The starting design was a 126-residue nanobody directed against a phage tail assembly protein from Acetobacteraceae.

Target: MSLDHPPHDHTPGNAMPPWLEVNPDHSITVRLSRPYILPDTTERSTVTLREPTVADQKAFMPSGPGANARQTAEAEARFLAALADGITPSFMDGLALRDYQRLQVAFGFFLD

Starting design: QVQLVESGGGLVQAGGSLRLSCAASGRSFSLLSMGWFRQAQGKEREFVATISSDGGDTYYTNSVKGRFTISRDDATNTVYLQMNSLKPEDTAIYYCAAYYYLSLLNANSELLYRYWGQGTQVTVSS

A model of the two together, with the target as the first chain:
Amino acid sequence: MSLDHPPHDHTPGNAMPPWLEVNPDHSITVRLSRPYILPDTTERSTVTLREPTVADQKAFMPSGPGANARQTAEAEARFLAALADGITPSFMDGLALRDYQRLQVAFGFFLD
Amino acid sequence: QVQLVESGGGLVQAGGSLRLSCAASGRSFSLLSMGWFRQAQGKEREFVATISSDGGDTYYTNSVKGRFTISRDDATNTVYLQMNSLKPEDTAIYYCAAYYYLSLLNANSELLYRYWGQGTQVTVSS
Repeated sequence: MSLDHPPHDHTPGNAMPPWLEVNPDHSITVRLSRPYILPDTTERSTVTLREPTVADQKAFMPSGPGANARQTAEAEARFLAALADGITPSFMDGLALRDYQRLQVAFGFFLD
Repeated sequence: QVQLVESGGGLVQAGGSLRLSCAASGRSFSLLSMGWFRQAQGKEREFVATISSDGGDTYYTNSVKGRFTISRDDATNTVYLQMNSLKPEDTAIYYCAAYYYLSLLNANSELLYRYWGQGTQVTVSS
């Protein structure tokens, strides 16, 4: 048996990251890399995404054929914000890219 | 589960062309954004190209722009990388990878990709 490519860090079946937890109600809680302070002075260090429905996808799909990369990215952020109770698109825009990426990764686990 | 299998690698002279294929099986191909990464001996694996799930957006690393074209065929659940004007520095193991339906934001980050192929060797001789 000849396997001549290097192994990568992904385990078989894509192991669950330590900052991600699937809840009994099928929502997913994501621990952020640092706390964020909201305008009302409360602190947020986690985001919980509820399981998306077909209605959610219809509501937040990018408009029109030929939507460009910017429009698609904006639609994605609004979609993720709609799944997260108490989260606005403005909060999403203020996340560090590494924390936004954590939400993108979490979304993939809904489709398993 | 999604399984990805690359093919089409091999030995080619500089200036030549190859087309890599990546056949996907399992869950709905139409929900997957698909990409290619490569790893040269002794180097970190690097992003090459990605294509969105609907095929409408593509993104390439600078060193391959104008030479490589990523495409997808949803009827056969296959993604392709057409590599033209190949150079010795393109020598690497090429990996097909996929992540679920999202924008191409952060598509150059390996962390986003949940599924990976075993890789196919491309060797470009001078």

Residues are numbered sequentially along each chain, not by an antibody convention. All structures and binding outcomes here were predicted by computer, not measured.

The nanobody sat on a largely helical surface, mostly through its CDR3 loop. Its Leu102 and Ser103 lay against target Glu76, the stretch from Leu105 to Leu112 met target Gln101 and Gln104, and its Arg114 and Tyr115 engaged target Asp112. From CDR2, Asp57 rested on target Ala69.

## Candidate 1

The first candidate combined D57V+L102R+S103Y+N106I. Asp57 had touched target Ala69, Leu102 had packed on target Glu76, Gln104 and Phe107, and Ser103 and Asn106 had hydrogen-bonded to target Glu76 and Gln104, respectively. Predicted affinity decreased, and no reliable pose emerged. Lost hydrogen bonds or crowding by tyrosine could be responsible, but the mutations cannot be separated.

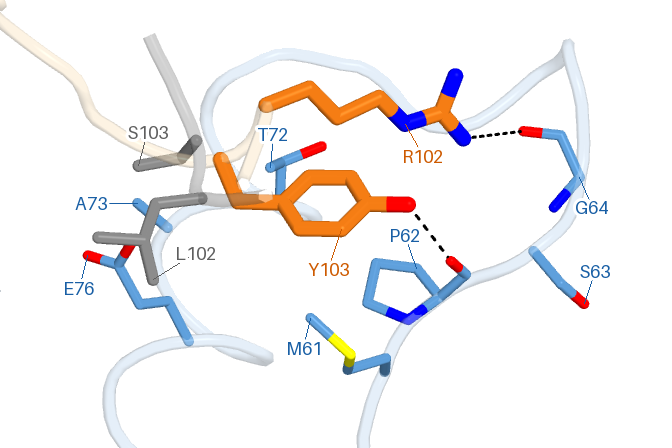
S103Y and L102R near target Pro62, Thr72 and Glu76, with old side chains gray, new ones orange and target residues blue. These views use one predicted model apiece and draw its polar contacts as dashes; the text goes by what most predictions agree on, which may be fewer bonds.

## Candidate 2

S53W enlarged a CDR2 serine that had no steady target contact. Predicted affinity was essentially unchanged. The tryptophan reached target Met61, but binder Asp57 left target Ala69, perhaps cancelling the gain. The mutation was not kept.

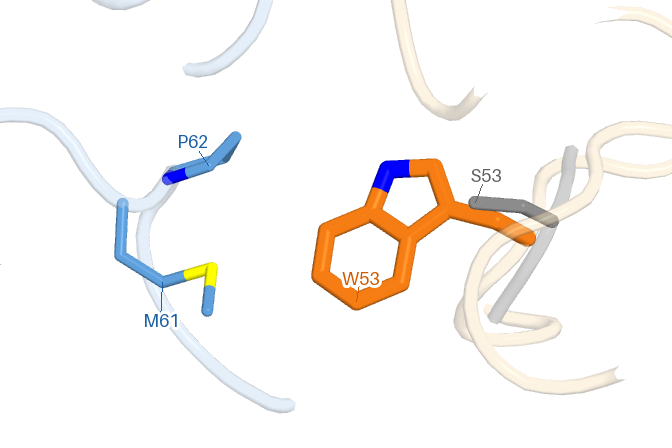
S53W beside target Met61 and Pro62.

## Candidate 3

Next came L31R+G56D+Y101L+L111E. Leu31 in CDR1 and Gly56 in CDR2 had no steady contacts. In CDR3, Tyr101 had grazed target Gln57, Met61, Pro62 and Phe107, and Leu111 had brushed target Gln101 and Val105. Predicted affinity increased, making this the best design so far.

The pose shifted. Leu101 took over the packing on target Glu76, Gln104 and Phe107 from Leu102, which moved to target Pro62. Glu111 hydrogen-bonded to target Gln101, while Arg31 and Asp56 made only glancing contact. Binder Tyr100 also gained target Phe107, and Asn106 bonded to the backbone of target Leu97. A better-seated CDR3 probably helped, though this candidate alone could not apportion credit.

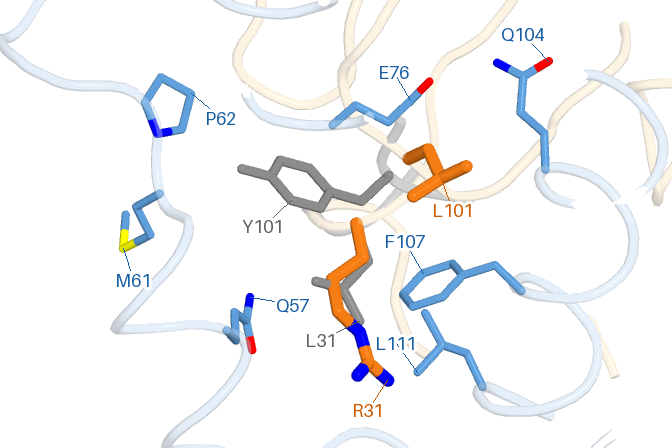
Y101L and L31R with target Gln57, Glu76, Gln104, Phe107 and Leu111.

## Candidate 4

R114Y replaced the CDR3 arginine that packed on target Phe109 and formed a salt bridge with target Asp112. Predicted affinity was lower. The tyrosine only skimmed the surface, and binder Asn106 lost its bond to target Leu97. An uncharged ring cannot make a salt bridge, which likely explains the decrease.

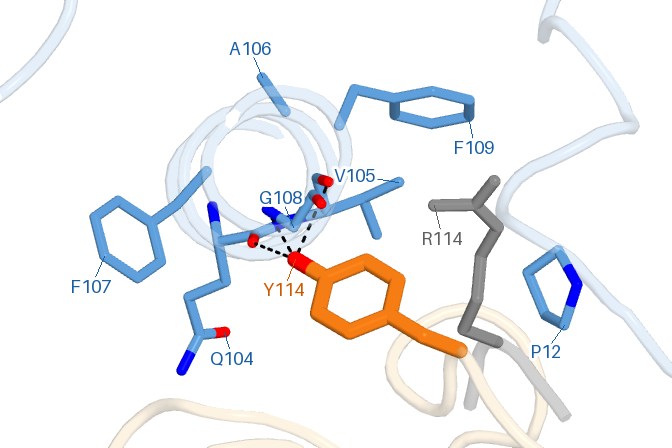
R114Y near target Pro12, Gly108 and Phe109.

## Candidate 5

D56A trimmed the CDR2 aspartate that lightly touched target Gly66. Predicted affinity held level, and the aspartate stayed. Alanine made no steady contact, suggesting that this side chain contributed little.

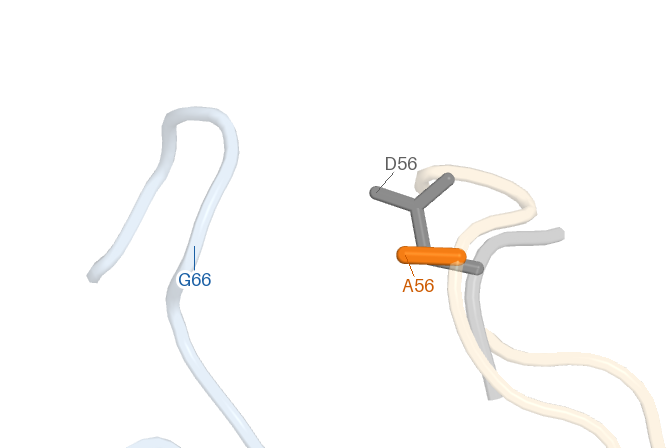
D56A next to target Gly66.

## Candidate 6

E111L restored the original leucine in place of the glutamate hydrogen-bonded to target Gln101. Predicted affinity decreased. Leucine packed on that glutamine but could not bond to its amide, and a new bond from binder Asp56 to the backbone of target Gly66 did not compensate. This reversal suggested that Glu111 supplied part of candidate 3's gain.

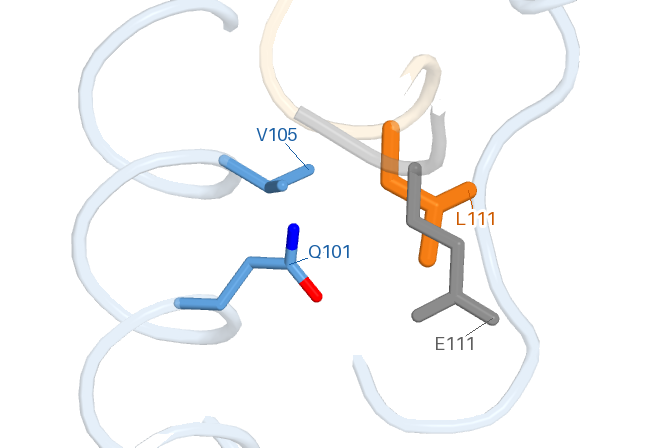
E111L with target Gln101 and Val105.

## Candidate 7

L101S shortened the leucine lying on target Glu76, Gln104 and Phe107. There was no appreciable change in predicted affinity, and leucine was retained. Serine made no steady contact and binder Tyr100 left target Phe107, but Leu102 moved onto target Glu76, Phe79 and Phe107. Either neighboring leucine could apparently cover this patch.

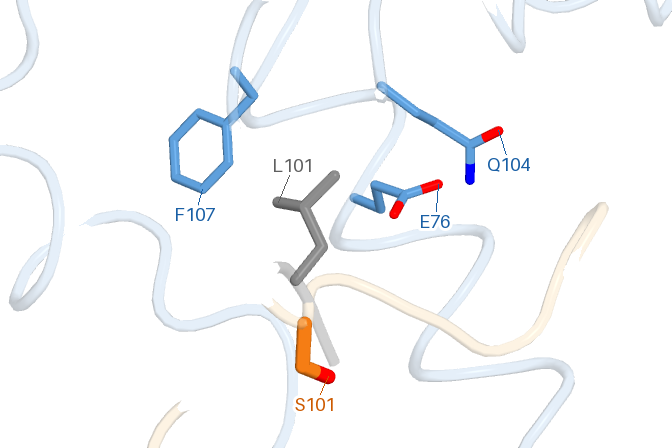
L101S with target Glu76, Gln104 and Phe107.

## Candidate 8

D57L+Y100F+S103D+R114I altered Asp57 on target Ala69, Tyr100 on target Phe107, Gly108 and Leu111, Ser103 on target Glu76, and Arg114 at target Phe109 and Asp112. Predicted affinity decreased sharply, leaving no dependable pose. Removing the salt bridge and placing an aspartate near target Glu76, where like charges would repel, were both plausible causes.

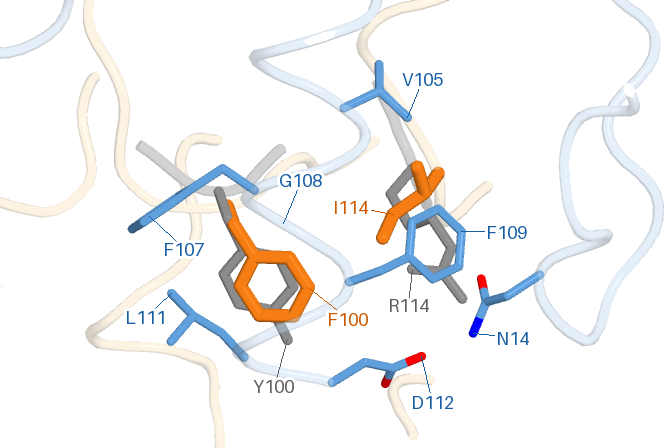
R114I and Y100F near target Phe107, Phe109, Leu111 and Asp112.

## Candidate 9

L105A cut back a CDR3 leucine that packed on target Tyr100 and made a backbone hydrogen bond to target Gln104. Lower predicted affinity followed. The bond survived but the packing did not, so the leucine's nonpolar contact with the ring probably mattered.

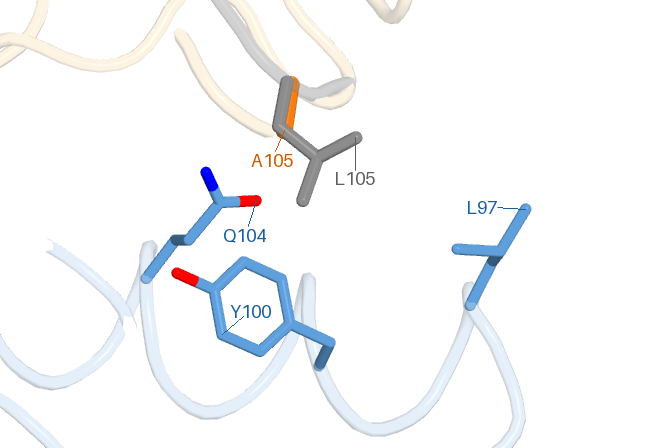
L105A with target Leu97, Tyr100 and Gln104.

## Candidate 10

In R27Q+S109G+Y113L+Y115T, Arg27 and Tyr113 had no steady contacts, whereas Ser109 and Tyr115 had hydrogen-bonded to target Gln101 and Asp112, respectively. Predicted affinity was much lower, and the placement was uncertain. Glycine has no hydroxyl and threonine has little reach, so both bonds may have been lost.

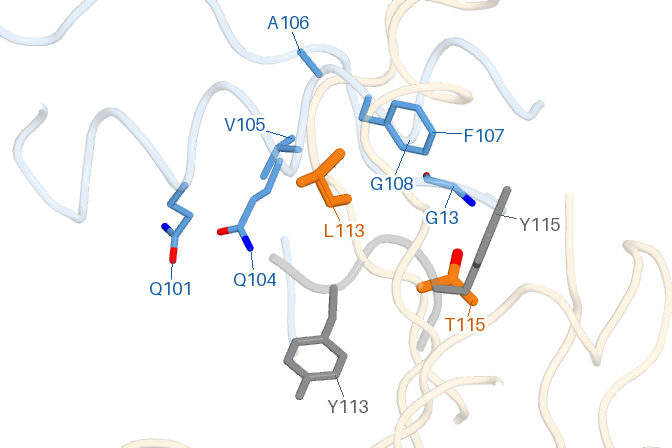
Y113L and Y115T laid onto the earlier design's pose, near target Gln104, Val105 and Gly108.

## Candidate 11

D57L alone replaced the CDR2 aspartate resting on target Ala69. Predicted affinity increased, and this became the best design so far. Leucine spread across target Asn68, Ala69 and Thr72, while binder Leu101 gained target Phe79 and Ser103 regained target Thr72 and Ala73. A nonpolar side chain probably suited this uncharged patch better than a carboxylate. The same mutation had been in candidate 8, showing how a group can hide a useful change.

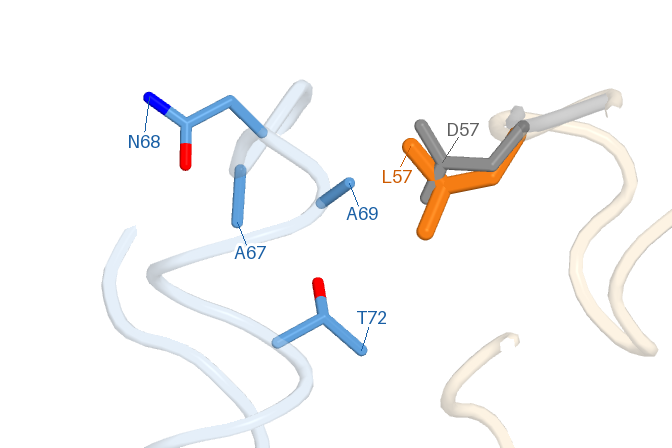
D57L with target Asn68, Ala69 and Thr72.

## Candidate 12

Y100Q removed the binder's aromatic ring from target Phe107, Gly108 and Leu111. The predicted affinity decreased. Glutamine kept only target Leu111, and binder Arg31 and Leu101 lost their packing on target Leu111 and Phe79, respectively. A flexible polar chain was presumably a poor cover for this hydrophobic surface.

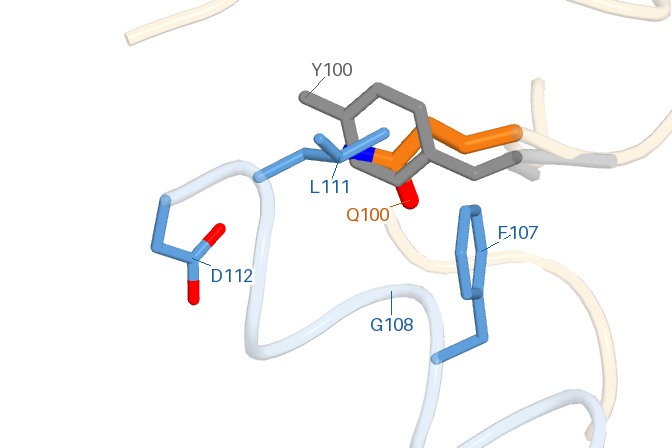
Y100Q with target Phe107, Gly108 and Leu111.

## Candidate 13

L101R substituted arginine for the leucine packed on target Glu76, Phe79, Gln104 and Phe107. A large decrease in predicted affinity resulted, with no credible pose. Despite the nearby glutamate, a long charged chain probably fit badly beside the phenylalanines. Serine, by contrast, had been small enough to let binder Leu102 fill in.

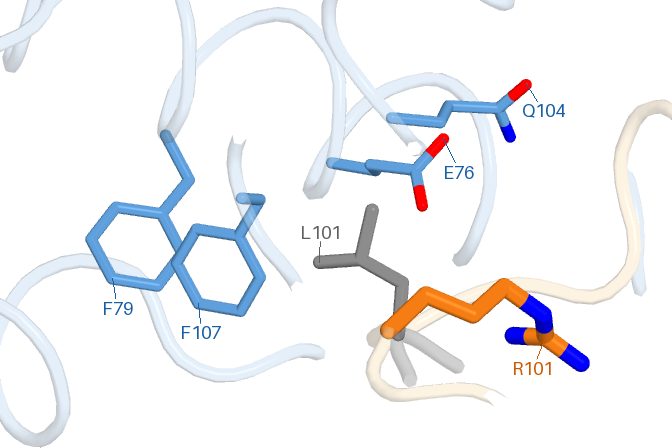
L101R with target Glu76, Phe79, Gln104 and Phe107.

## Candidate 14

Y100N+L101I+S109A+R114Y changed the two residues covering target Phe107, the serine bonded to target Gln101, and the arginine that paired with target Asp112 and now also bonded to the backbone of target Gly13 and Gly108. Predicted affinity was far lower, and no pose could be trusted. R114Y and a different amide at position 100 had each been unfavorable alone, so the penalties may have accumulated.

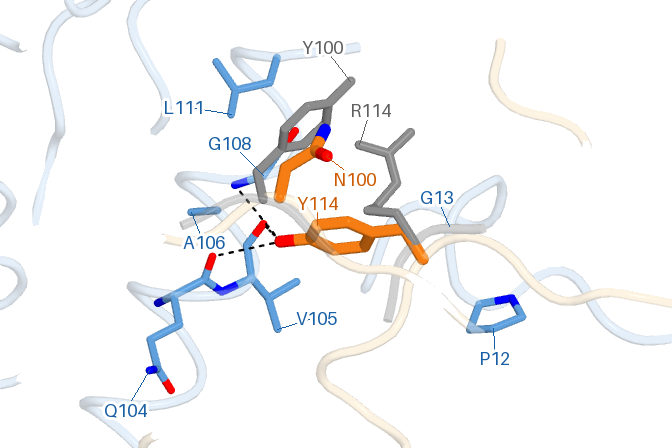
R114Y and Y100N near target Gly13, Gly108 and Leu111.

## Candidate 15

D56S+E111Y+Y113R+Y115S replaced Asp56 and Tyr113, neither in steady contact, along with Glu111 and Tyr115, the hydrogen-bond partners of target Gln101 and Asp112. Predicted affinity decreased greatly, and the complex had no well-defined arrangement. Disrupting those bonds was a possible cause. As in candidate 10, an effect of Tyr113 on loop shape could not be excluded.

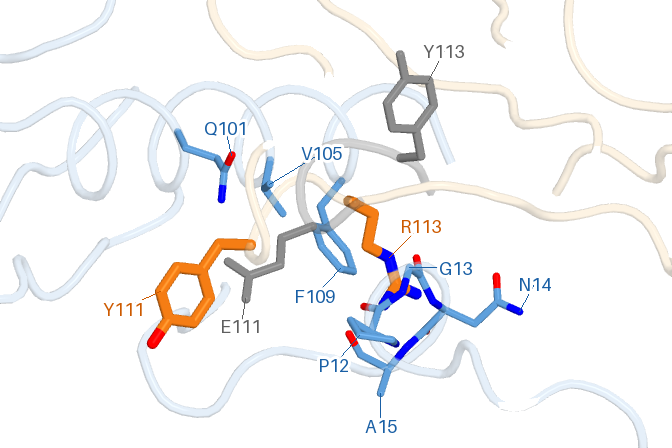
E111Y and Y113R laid onto the earlier design's pose, near target Gln101, Val105 and Phe109.

## Candidate 16

Y100L+L101M+L112V+Y115F changed Tyr100 and Leu101 around target Phe107, Leu112 on target Gln104, and Tyr115 at target Asp112. Predicted affinity was markedly lower. In a shifted pose, Leu100 no longer touched target Gly108, Met101 traded target Phe79 for Leu80, and Val112 moved to target Gln101. Phe115 packed on target Leu111 but lacked the hydroxyl to bond with target Asp112. Preserving hydrophobic character seemed insufficient without the shapes and hydrogen bond.

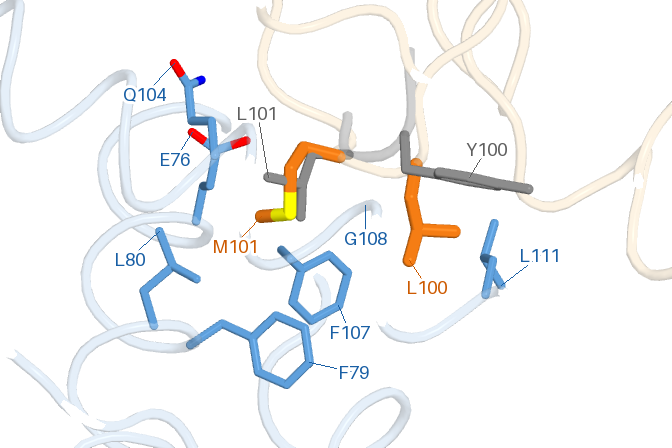
L101M and Y100L with target Phe79, Leu80, Phe107 and Leu111.

## Candidate 17

R31Y replaced the CDR1 arginine, which by now hydrogen-bonded to target Gln57 and packed on target Leu111. Predicted affinity decreased. Tyrosine only grazed target Gln57, and binder Arg114 lost its bond to target Gly108. Arginine's flexible, polar tip may have reached the glutamine more easily.

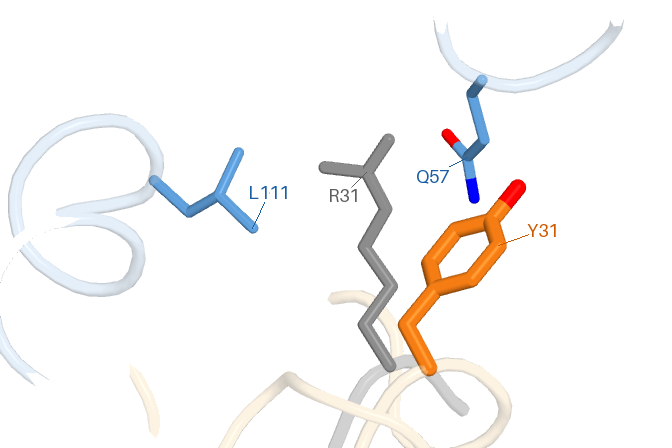
R31Y with target Gln57 and Leu111.

## Candidate 18

L102P put proline in place of the CDR3 leucine touching target Pro62 and Thr72. Predicted affinity was higher, and the mutation was kept. Proline retained that packing and added target Glu76, although binder Arg31 left target Leu111 and Arg114 lost its bond to target Gly108. The ring may have stiffened the loop in a favorable shape.

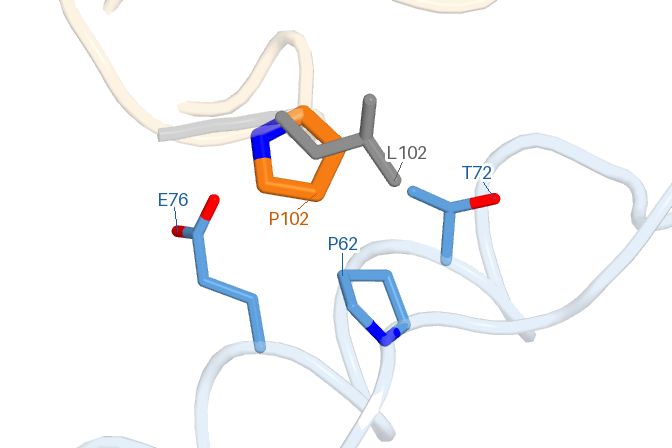
L102P with target Pro62, Thr72 and Glu76.

## The resulting design

Candidate 18 was the best overall, carrying L31R+G56D+D57L+Y101L+L102P+L111E. Its interface was modelled with confidence, and its predicted affinity was far higher than that of the starting design.

Final design: QVQLVESGGGLVQAGGSLRLSCAASGRSFSRLSMGWFRQAQGKEREFVATISSDGDLTYYTNSVKGRFTISRDDATNTVYLQMNSLKPEDTAIYYCAAYYLPSLLNANSEELYRYWGQGTQVTVSS

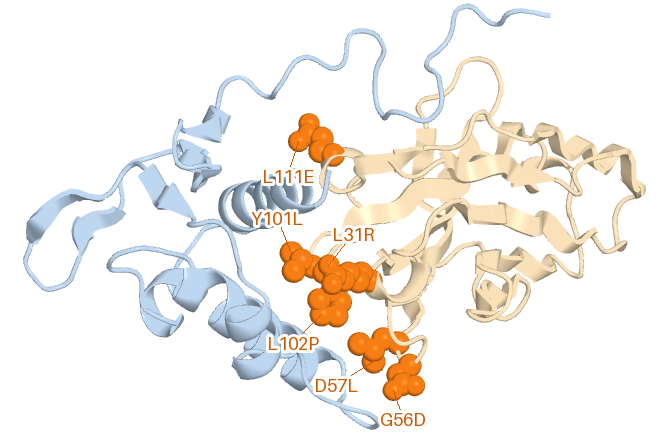
The whole final complex, with the target pale blue, the binder pale orange and side chains that differ from the start as orange spheres.

The predictions favored a binder with a nonpolar core of contacts: an aromatic residue at 100 over target Phe107 and Leu111, leucine at 101 near target Phe79, proline at 102, leucine at 105 against target Tyr100, and leucine at 57 on target Ala69 and Thr72. Around these, they favored glutamate at 111 for target Gln101, arginine at 114 for target Asp112 and, at the edge, arginine over tyrosine at 31. Binder Ser103, Asn106, Ser109 and Tyr115 supplied further hydrogen bonds, though they were changed only in groups.

Binder positions 53 and 56 appeared tolerant. The predictions argued against arginine at 101, glutamine at 100, shrinking Leu105, and trading the polar partners of target Gln101 and Asp112 for hydrophobic bulk.